Designing a minibinder for a dehydratase surface

A surface that mixes charged and nonpolar side chains poses a double problem: a binder has to cover the greasy parts without stranding charges away from water. Our site is such a surface, a largely helical face of 4a-hydroxytetrahydrobiopterin dehydratase from Aliicoccus persicus.

Target sequence: MSVMEQVKKLEDKDWVLKNDDLIVKKFTFENHLDGANFAKKVSVYAEAVIHHPEIRIGYKEVTVGWRTYSEDGLTEKDVAGAKATDRLFKVMF

Starting binder, 82 residues: QAVYKLSDAADPGLDFSAAVDDDDDPNDIYYVIVEYDSGLGSRLSRAQATALAKRAFRRFRRRFPHLRSRLAISFDGRIERF

The predicted pose of the binder on its target:
């Protein structure tokens, strides 16, 4: 399955494709610390795979964005990151 | 979609859970990540935590033999890969 076919499946899971090179999802939480803890878990994954997302922590929400700056577009690392992000949320909550 | 518990043992400083999705691509490397946080009251040494993580990972691999998976352990934020 191509990267773009996988991106289409991620869009069915509320990931949003932006500018053909960034896939972003917003997660909401019952309290702020759950969001901060979630962002930390995503960061631990990023360190393990040596591929890092953009993470924004807002009040009771976290926005995670995956992209690969060295390429013109999304890569399999971005798809894997998005899938891992969804898995982490599912495990934690 | 399923959540798989890597270990029945509970330790406040050690997180042992993984979720497996029905449509995961078998060509992807699935990183099973275990966190060890000594500041959360864990009574395990790093050696004990590593042994438990490796045992749980072997159970994961037996349960999901079709996944290409690797173990990584975060020791207070420092990653070791196996």
């Amino acid at each position: 399955m191509s990267v773009m076919e996988q991106v289409k499946k991620l869009e069915d899971k509320d990931w949003v494709l932006k500018n053909d090179d960034l896939i972003v999802k917003k997660f909401t939480f019952e309290n702020h610390l759950d969001g901060a803890n979630f962002a930390k878990k995503v960061s631990v994954y990023a360190e393990a795979v040596i591929h890092h997302p953009e993470i924004r922590i807002g009040y009771k929400e976290v926005t995670v964005g995956w992209r690969t700056y060295s390429e013109d577009g999304l890569t399999e690392k971005d798809v894997a990151g998005a899938k891992a992000t969804d898995r982490l949320f599912k495990v934690m909550f | 979609q399923a959540v798989y518990k890597l270990s029945d043992a509970a330790d406040p400083g050690l997180d042992f859970s993984a979720a497996v999705d029905d449509d995961d691509d078998p060509n992807d490397i699935y990183y099973v990540i275990v966190e060890y946080d000594s500041g959360l009251g864990s009574r395990l040494s790093r050696a004990q935590a590593t042994a438990l993580a490796k045992r749980a990972f072997r159970r994961f691999r037996r349960r999901f033999p079709h996944l290409r998976s690797r173990l990584a352990i975060s020791f207070d934020g420092r990653i070791e890969r196996f």

All structures and effects here come from computation, and none is measured. Each mutant is built on the best design so far, called the reference. Residues belong to the binder unless marked as the target's.

1. Problem: S7N/E80R alters a loop and strand 5, at positions with no steady target contact. Which is predicted to bind more tightly, mutant or reference? Solution: Neither; they look equivalent. The new side chains also stay clear of the target, which probably explains why even a charge reversal is tolerated. The starting design remains the reference.

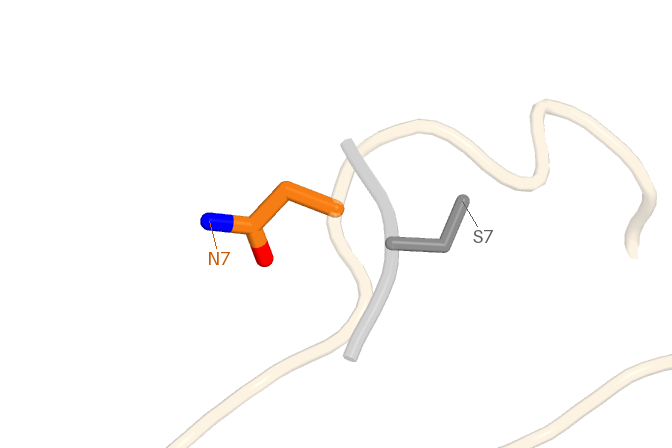
S7N, with the old binder laid onto the new pose and no target residue near enough to draw; close-ups show old side chains gray, new ones orange and target residues blue. Throughout, dashed lines are the polar contacts of just the one model drawn; the text goes by what most predictions agree on, which may be fewer bonds.

2. Problem: In the loop, D24 forms a salt bridge with target R87 and D25 grazes target K83. On strand 3, E35 pairs with target K41. Is D24E/D25S/E35K predicted to be the better binder? Solution: No, it is predicted worse and is dropped. No reliable pose emerges. A lysine facing target K41 would plausibly turn attraction into repulsion, though the loop replacements may contribute.

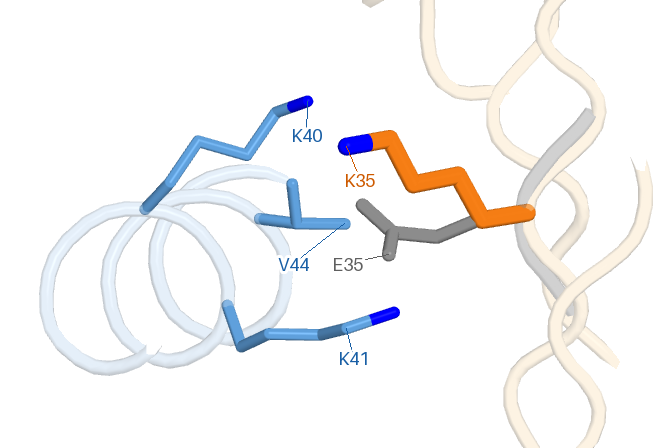
E35K overlaid on the reference pose, with target K40, K41 and V44.

3. Problem: A18L/D21E/I33L/E35V changes A18, which brushes target V91; D21, paired with target K13 and K90; I33, resting on target Y45 and A48; and E35, paired with target K41. Should we expect it to keep, gain or lose binding? Solution: It is likely to lose binding, and is set aside. Its placement is uncertain. Valine cannot form the salt bridge, but any of the four replacements could be responsible.

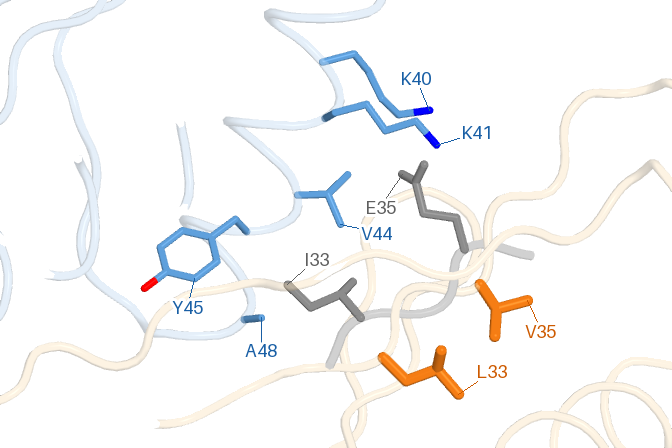
E35V and I33L overlaid on the reference pose, with target K40, K41, V44, Y45 and A48.

4. Problem: D25 lies near target K83, D28 pairs with it while sitting close to target E76, E35 pairs with target K41, and I79 touches target E47 and A48. Is D25N/D28N/E35R/I79R predicted to bind more strongly? Solution: No, it appears to bind more weakly, so the reference stands. No convincing complex forms. Removing three acids and adding two arginines probably suits this lysine-rich face poorly.

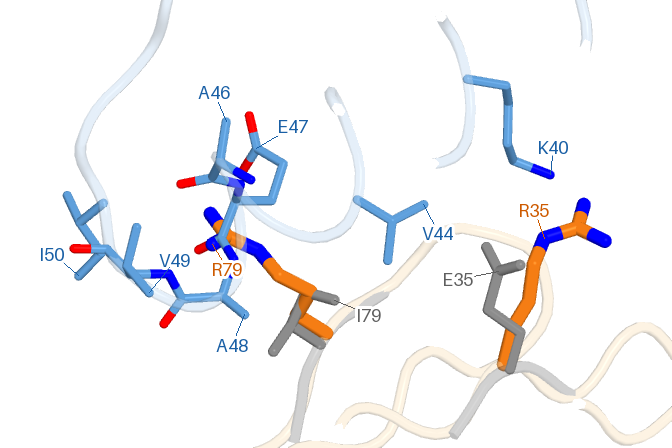
I79R and E35R overlaid on the reference pose, with target K40, V44 and A46 through I50.

5. Problem: I79, on strand 5, lies against target E47 and A48. If I79V alone were made, would predicted binding suffer? Solution: No, it would improve, and this mutant becomes the reference. V79 keeps both contacts and adds target V44. Y31 gains target Y45 and A48, A19 reaches target V91, and D28 escapes the like charge of target E76. R81 gives up target I50 and a hydrogen bond to the backbone of target E47. Removing one methyl group seems to let the strands settle more snugly against the helix.

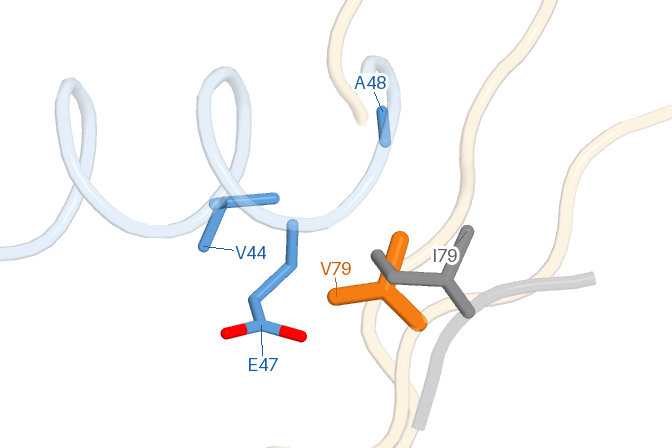
I79V with target V44, E47 and A48.

6. Problem: Q1 touches and hydrogen-bonds to target K90, while A72, on strand 4, just reaches target A48. Is Q1E/A72V a predicted gain, loss or neutral change? Solution: Neutral, and it is not kept. E1 makes a salt bridge with target K90, and V72 covers target A48, which Y31 loses. These look like exchanges of one contact for another.

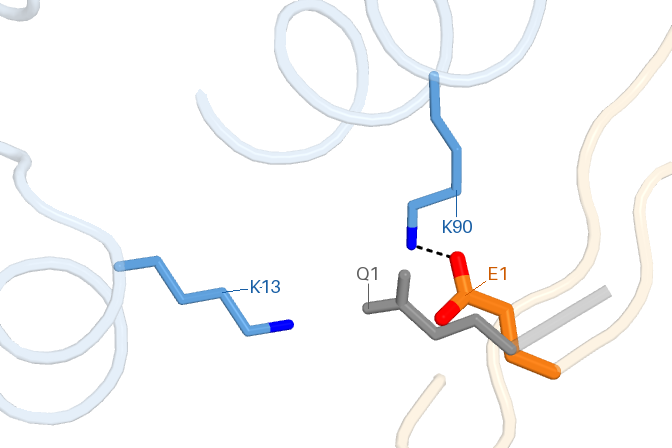
Q1E with target K13 and K90.

7. Problem: Y31R/E35K replaces Y31, which covers target Y45, A48 and V49, and E35, now paired with target K40 and K41. Which is predicted to bind more tightly, mutant or reference? Solution: The reference, by a wide margin. The mutant has no dependable pose. It probably suffers from putting one positive charge on a nonpolar patch and another beside two lysines.

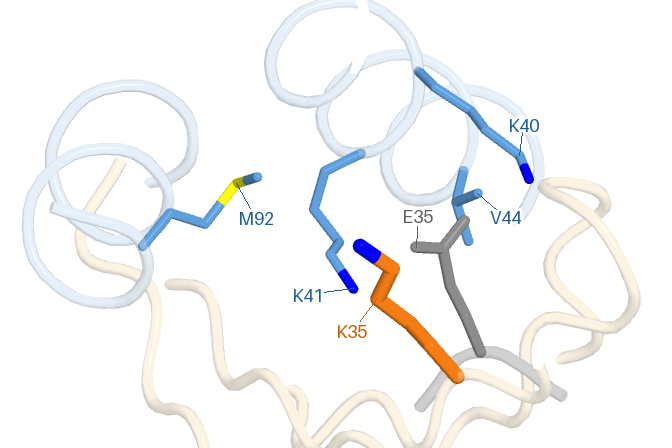
E35K overlaid on the reference pose, with target K40, K41, V44 and M92.

8. Problem: D21 pairs with target K90, Y30 leans on target R87, S74 touches target V44, and V79 meets target V44, E47 and A48. Is D21Y/Y30Q/S74L/V79A predicted to be the better binder? Solution: No, it is predicted worse and is discarded. The pose is uncertain. Alanine may be too small and leucine too bulky beside target V44, but the lost acid and ring are also suspects.

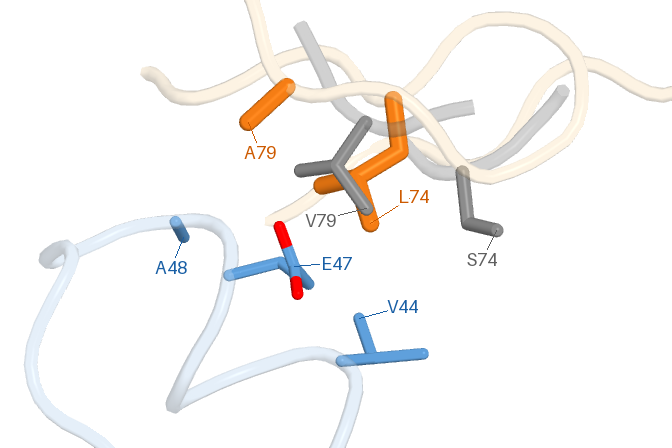
V79A and S74L with target V44, E47 and A48.

9. Problem: D28 bridges target K83 and R87, Y30 rests on target R87, and Y31 covers target Y45, A48 and V49. Is D28A/Y30F/Y31N expected to keep, gain or lose binding? Solution: It is likely to lose a great deal, and the reference stays. No trustworthy pose results. Y30F preserves the ring, so the missing salt bridges and the small polar residue at 31 are likelier causes.

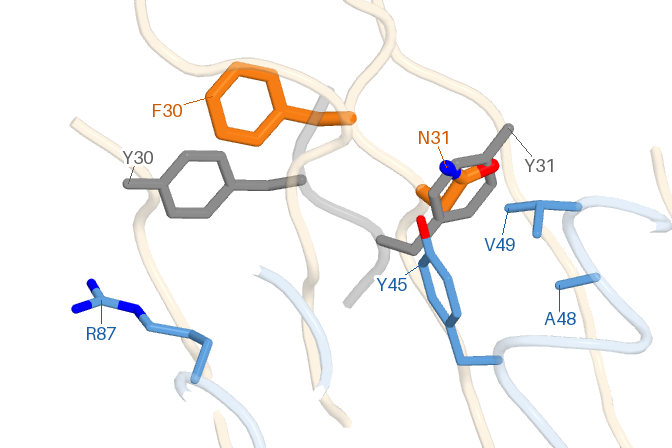
Y31N and Y30F with target Y45, A48, V49 and R87.

10. Problem: S7 and I29 have no steady target contact, S17 grazes target V91, and Y31 lies on target Y45, A48 and V49. Is S7N/S17A/I29V/Y31W predicted to bind more strongly? Solution: Yes, it appears to bind far more strongly, and all four replacements carry forward. W31 covers the same patch, A17 meets target K41, and N7 and V29 stay clear. A19 and Y30 gain contacts with target R87, and D25 pairs with target K83, while Q1 loosens from target K90 and D24 loses target R87. The larger indole ring plausibly buries more nonpolar surface, although its share is not isolated.

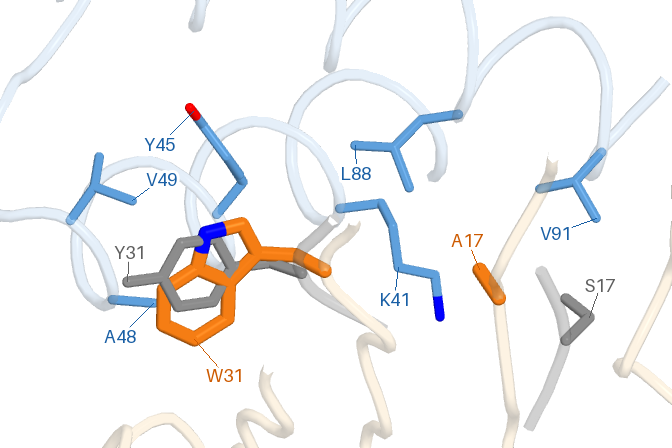
Y31W and S17A with target K41, Y45, A48, V49, L88 and V91.

11. Problem: Y4 has no steady contact, and A19 touches target R87 and V91. E35 pairs with target K40 and K41 and touches target V44, while R81 hydrogen-bonds to the backbone of target A48. Would Y4N/A19L/E35A/R81F harm predicted binding? Solution: Yes, severely, so it is dropped. The complex is poorly defined. Two polar anchors disappear, and leucine may crowd the space that A19 fits.

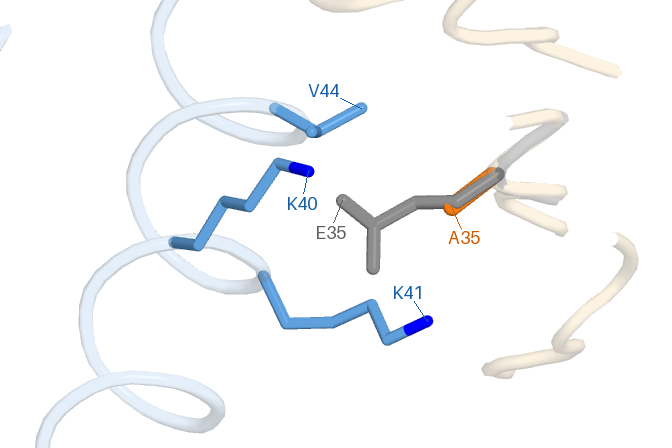
E35A overlaid on the reference pose, with target K40, K41 and V44.

12. Problem: The loop residue D28 bridges target K83 and R87. Label D28E a predicted gain, loss or neutral change. Solution: Loss, so D28 stays. E28 keeps both salt bridges. D25 loses target K83, while D24 regains target R87 and A17 touches target V91. The extra methylene may disturb the loop, but the contacts do not clearly explain the result.

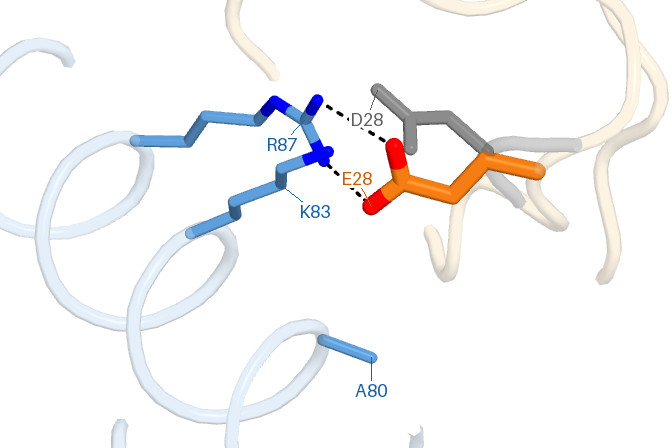
D28E with target A80, K83 and R87.

13. Problem: Q1K/D15Y/R81K changes Q1, at the fringe of target K90; D15, paired with target K41; and R81, hydrogen-bonded to the backbone of target A48. Which is predicted to bind more tightly, mutant or reference? Solution: The reference, by far. The mutant finds no reliable placement. Added positive charge, a bulky ring beside target K41 and the lost guanidinium group could each matter.

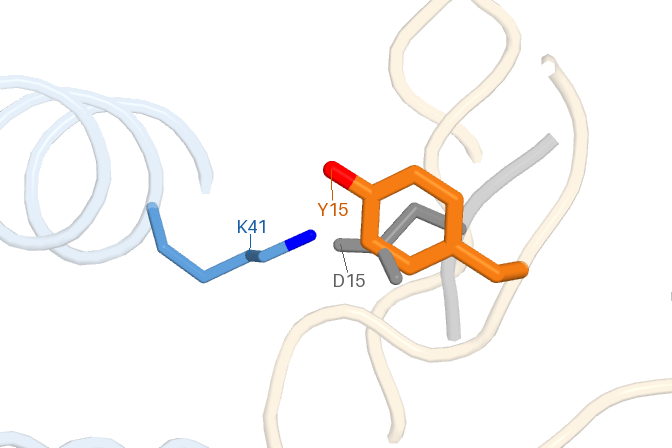
D15Y overlaid on the reference pose, with target K41.

14. Problem: D21 now pairs with target R87, D28 with target K83 and R87, and E35 with target K40 and K41. S74 touches target V44. Is D21P/D28E/E35K/S74D predicted to be the better binder? Solution: No, it is predicted much worse and is rejected. The pose is unresolved. D28E is unfavorable alone, and the charge reversal at 35 and a proline in strand 2 probably add to the cost.

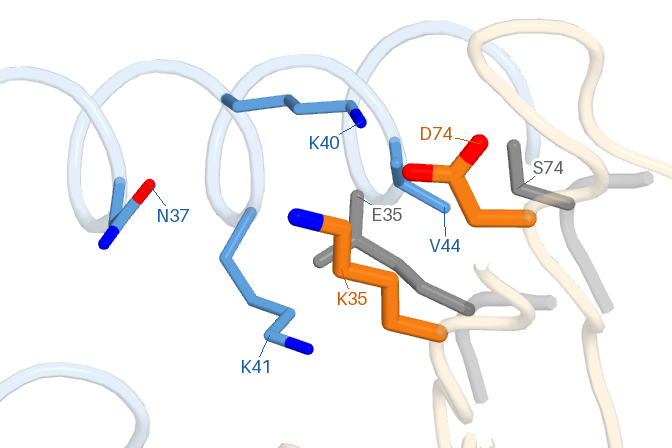
E35K and S74D overlaid on the reference pose, with target N37, K40, K41 and V44.

15. Problem: The loop residues A10 and G77 make no steady contact, and D15, on strand 2, pairs with target K41. Is A10V/D15T/G77N expected to keep, gain or lose binding? Solution: It is likely to gain, and it becomes the reference. T15 hydrogen-bonds to target K41 and N77 to target K40, while V10 stays clear. I33 adds target L88, and E35 loses some packing against target K40. With E35 supplying the countercharge, neutral partners may serve these lysines well.

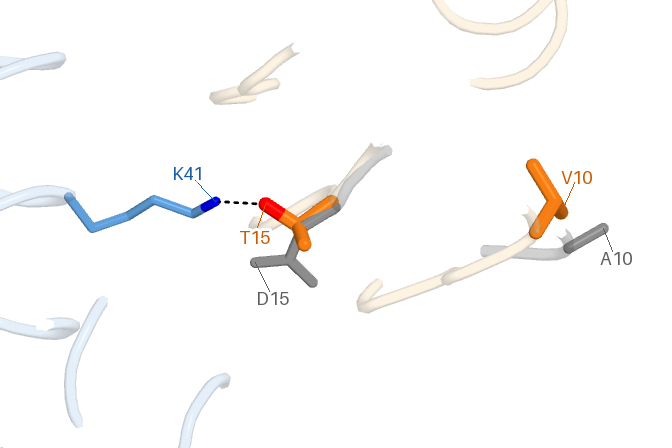
D15T and A10V with target K41.

16. Problem: A2 brushes target K90, and K5 hydrogen-bonds to that residue's backbone and touches target V91. D25 pairs with target K83, and Y30 both contacts and hydrogen-bonds to target R87. Is A2Q/K5Y/D25S/Y30I predicted to bind more strongly? Solution: No, it appears weaker and is not kept. Y5 and I30 retain the packing without the hydrogen bonds, S25 loses the salt bridge, Q2 makes no steady contact, and I33 leaves target L88. New contacts from V3 to target K90 and V91, and from D24 to target R87, apparently fail to compensate.

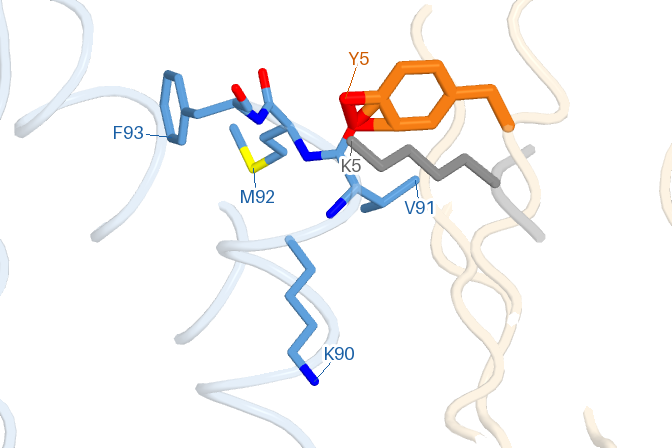
K5Y with target K90, V91, M92 and F93.

17. Problem: A9 sits in a loop without steady target contact, and F16, on strand 2, only skims target K41. Would A9S/F16I harm predicted binding? Solution: No, it would improve, and both replacements carry forward. Neither new residue holds a target contact, so the interface offers no explanation. Isoleucine's preference for strands might steady the binder itself.

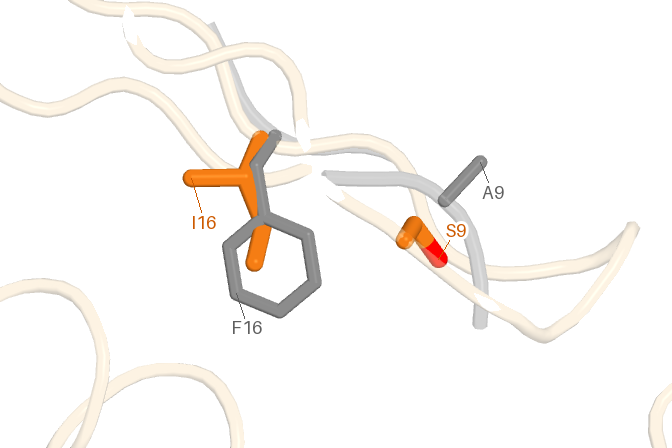
F16I and A9S, with no target residue near enough to draw.

18. Problem: Among the loop residues, D23 pairs with target K13, V29 grazes target R87, and N77 hydrogen-bonds to target K40. Is D23Y/V29D/N77E a predicted gain, loss or neutral change? Solution: A large loss, so the reference stands. Y23 spreads over target L10, K13, K83 and D86, hydrogen-bonding to the last, and D22 takes over target K13. D29 still only grazes target R87, and E77 loses target K40. That lost bond may matter, but the contacts hardly account for so large a drop.

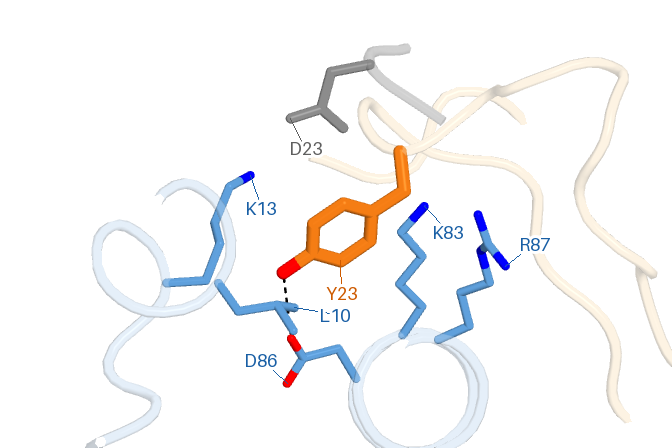
D23Y with target L10, K13, K83, D86 and R87, the old binder laid onto the new pose.

The best design is mutant 17, which carries S7N/A9S/A10V/D15T/F16I/S17A/I29V/Y31W/G77N/I79V. It has a confidently modelled interface and is predicted to bind far better than the start.

Final sequence: QAVYKLNDSVDPGLTIAAAVDDDDDPNDVYWVIVEYDSGLGSRLSRAQATALAKRAFRRFRRRFPHLRSRLAISFDNRVERF

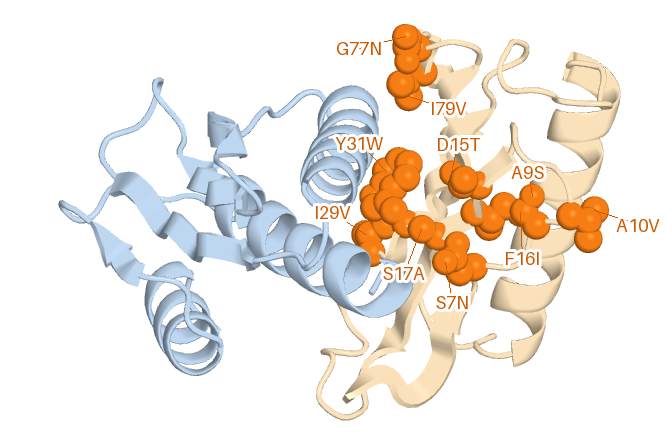
The whole final complex, with the target pale blue, the binder pale orange and side chains that differ from the start as orange spheres.

What does this target want? The predictions favor a nonpolar center on target V44, Y45, A48, V49 and L88: a large aromatic ring at 31, isoleucine at 33 and a compact valine at 79. Small residues at 17, 19 and 74 fit alongside.

Around that center, they favor polar partners for the target's basic side chains. E35 serves target K40 and K41, helped by the neutral T15 and N77. Aspartates at 21, 23, 24 and 28 meet target K90, K13, R87 and K83, and Y30 rests on target R87. K5 and R81 hydrogen-bond to the target backbone.

The predictions argue against lengthening D28, putting a charged or small polar residue at 31, and removing or reversing the charge at 35. Only I79V and D28E are tested alone, so the other preferences are inferred from combined replacements and modelled contacts.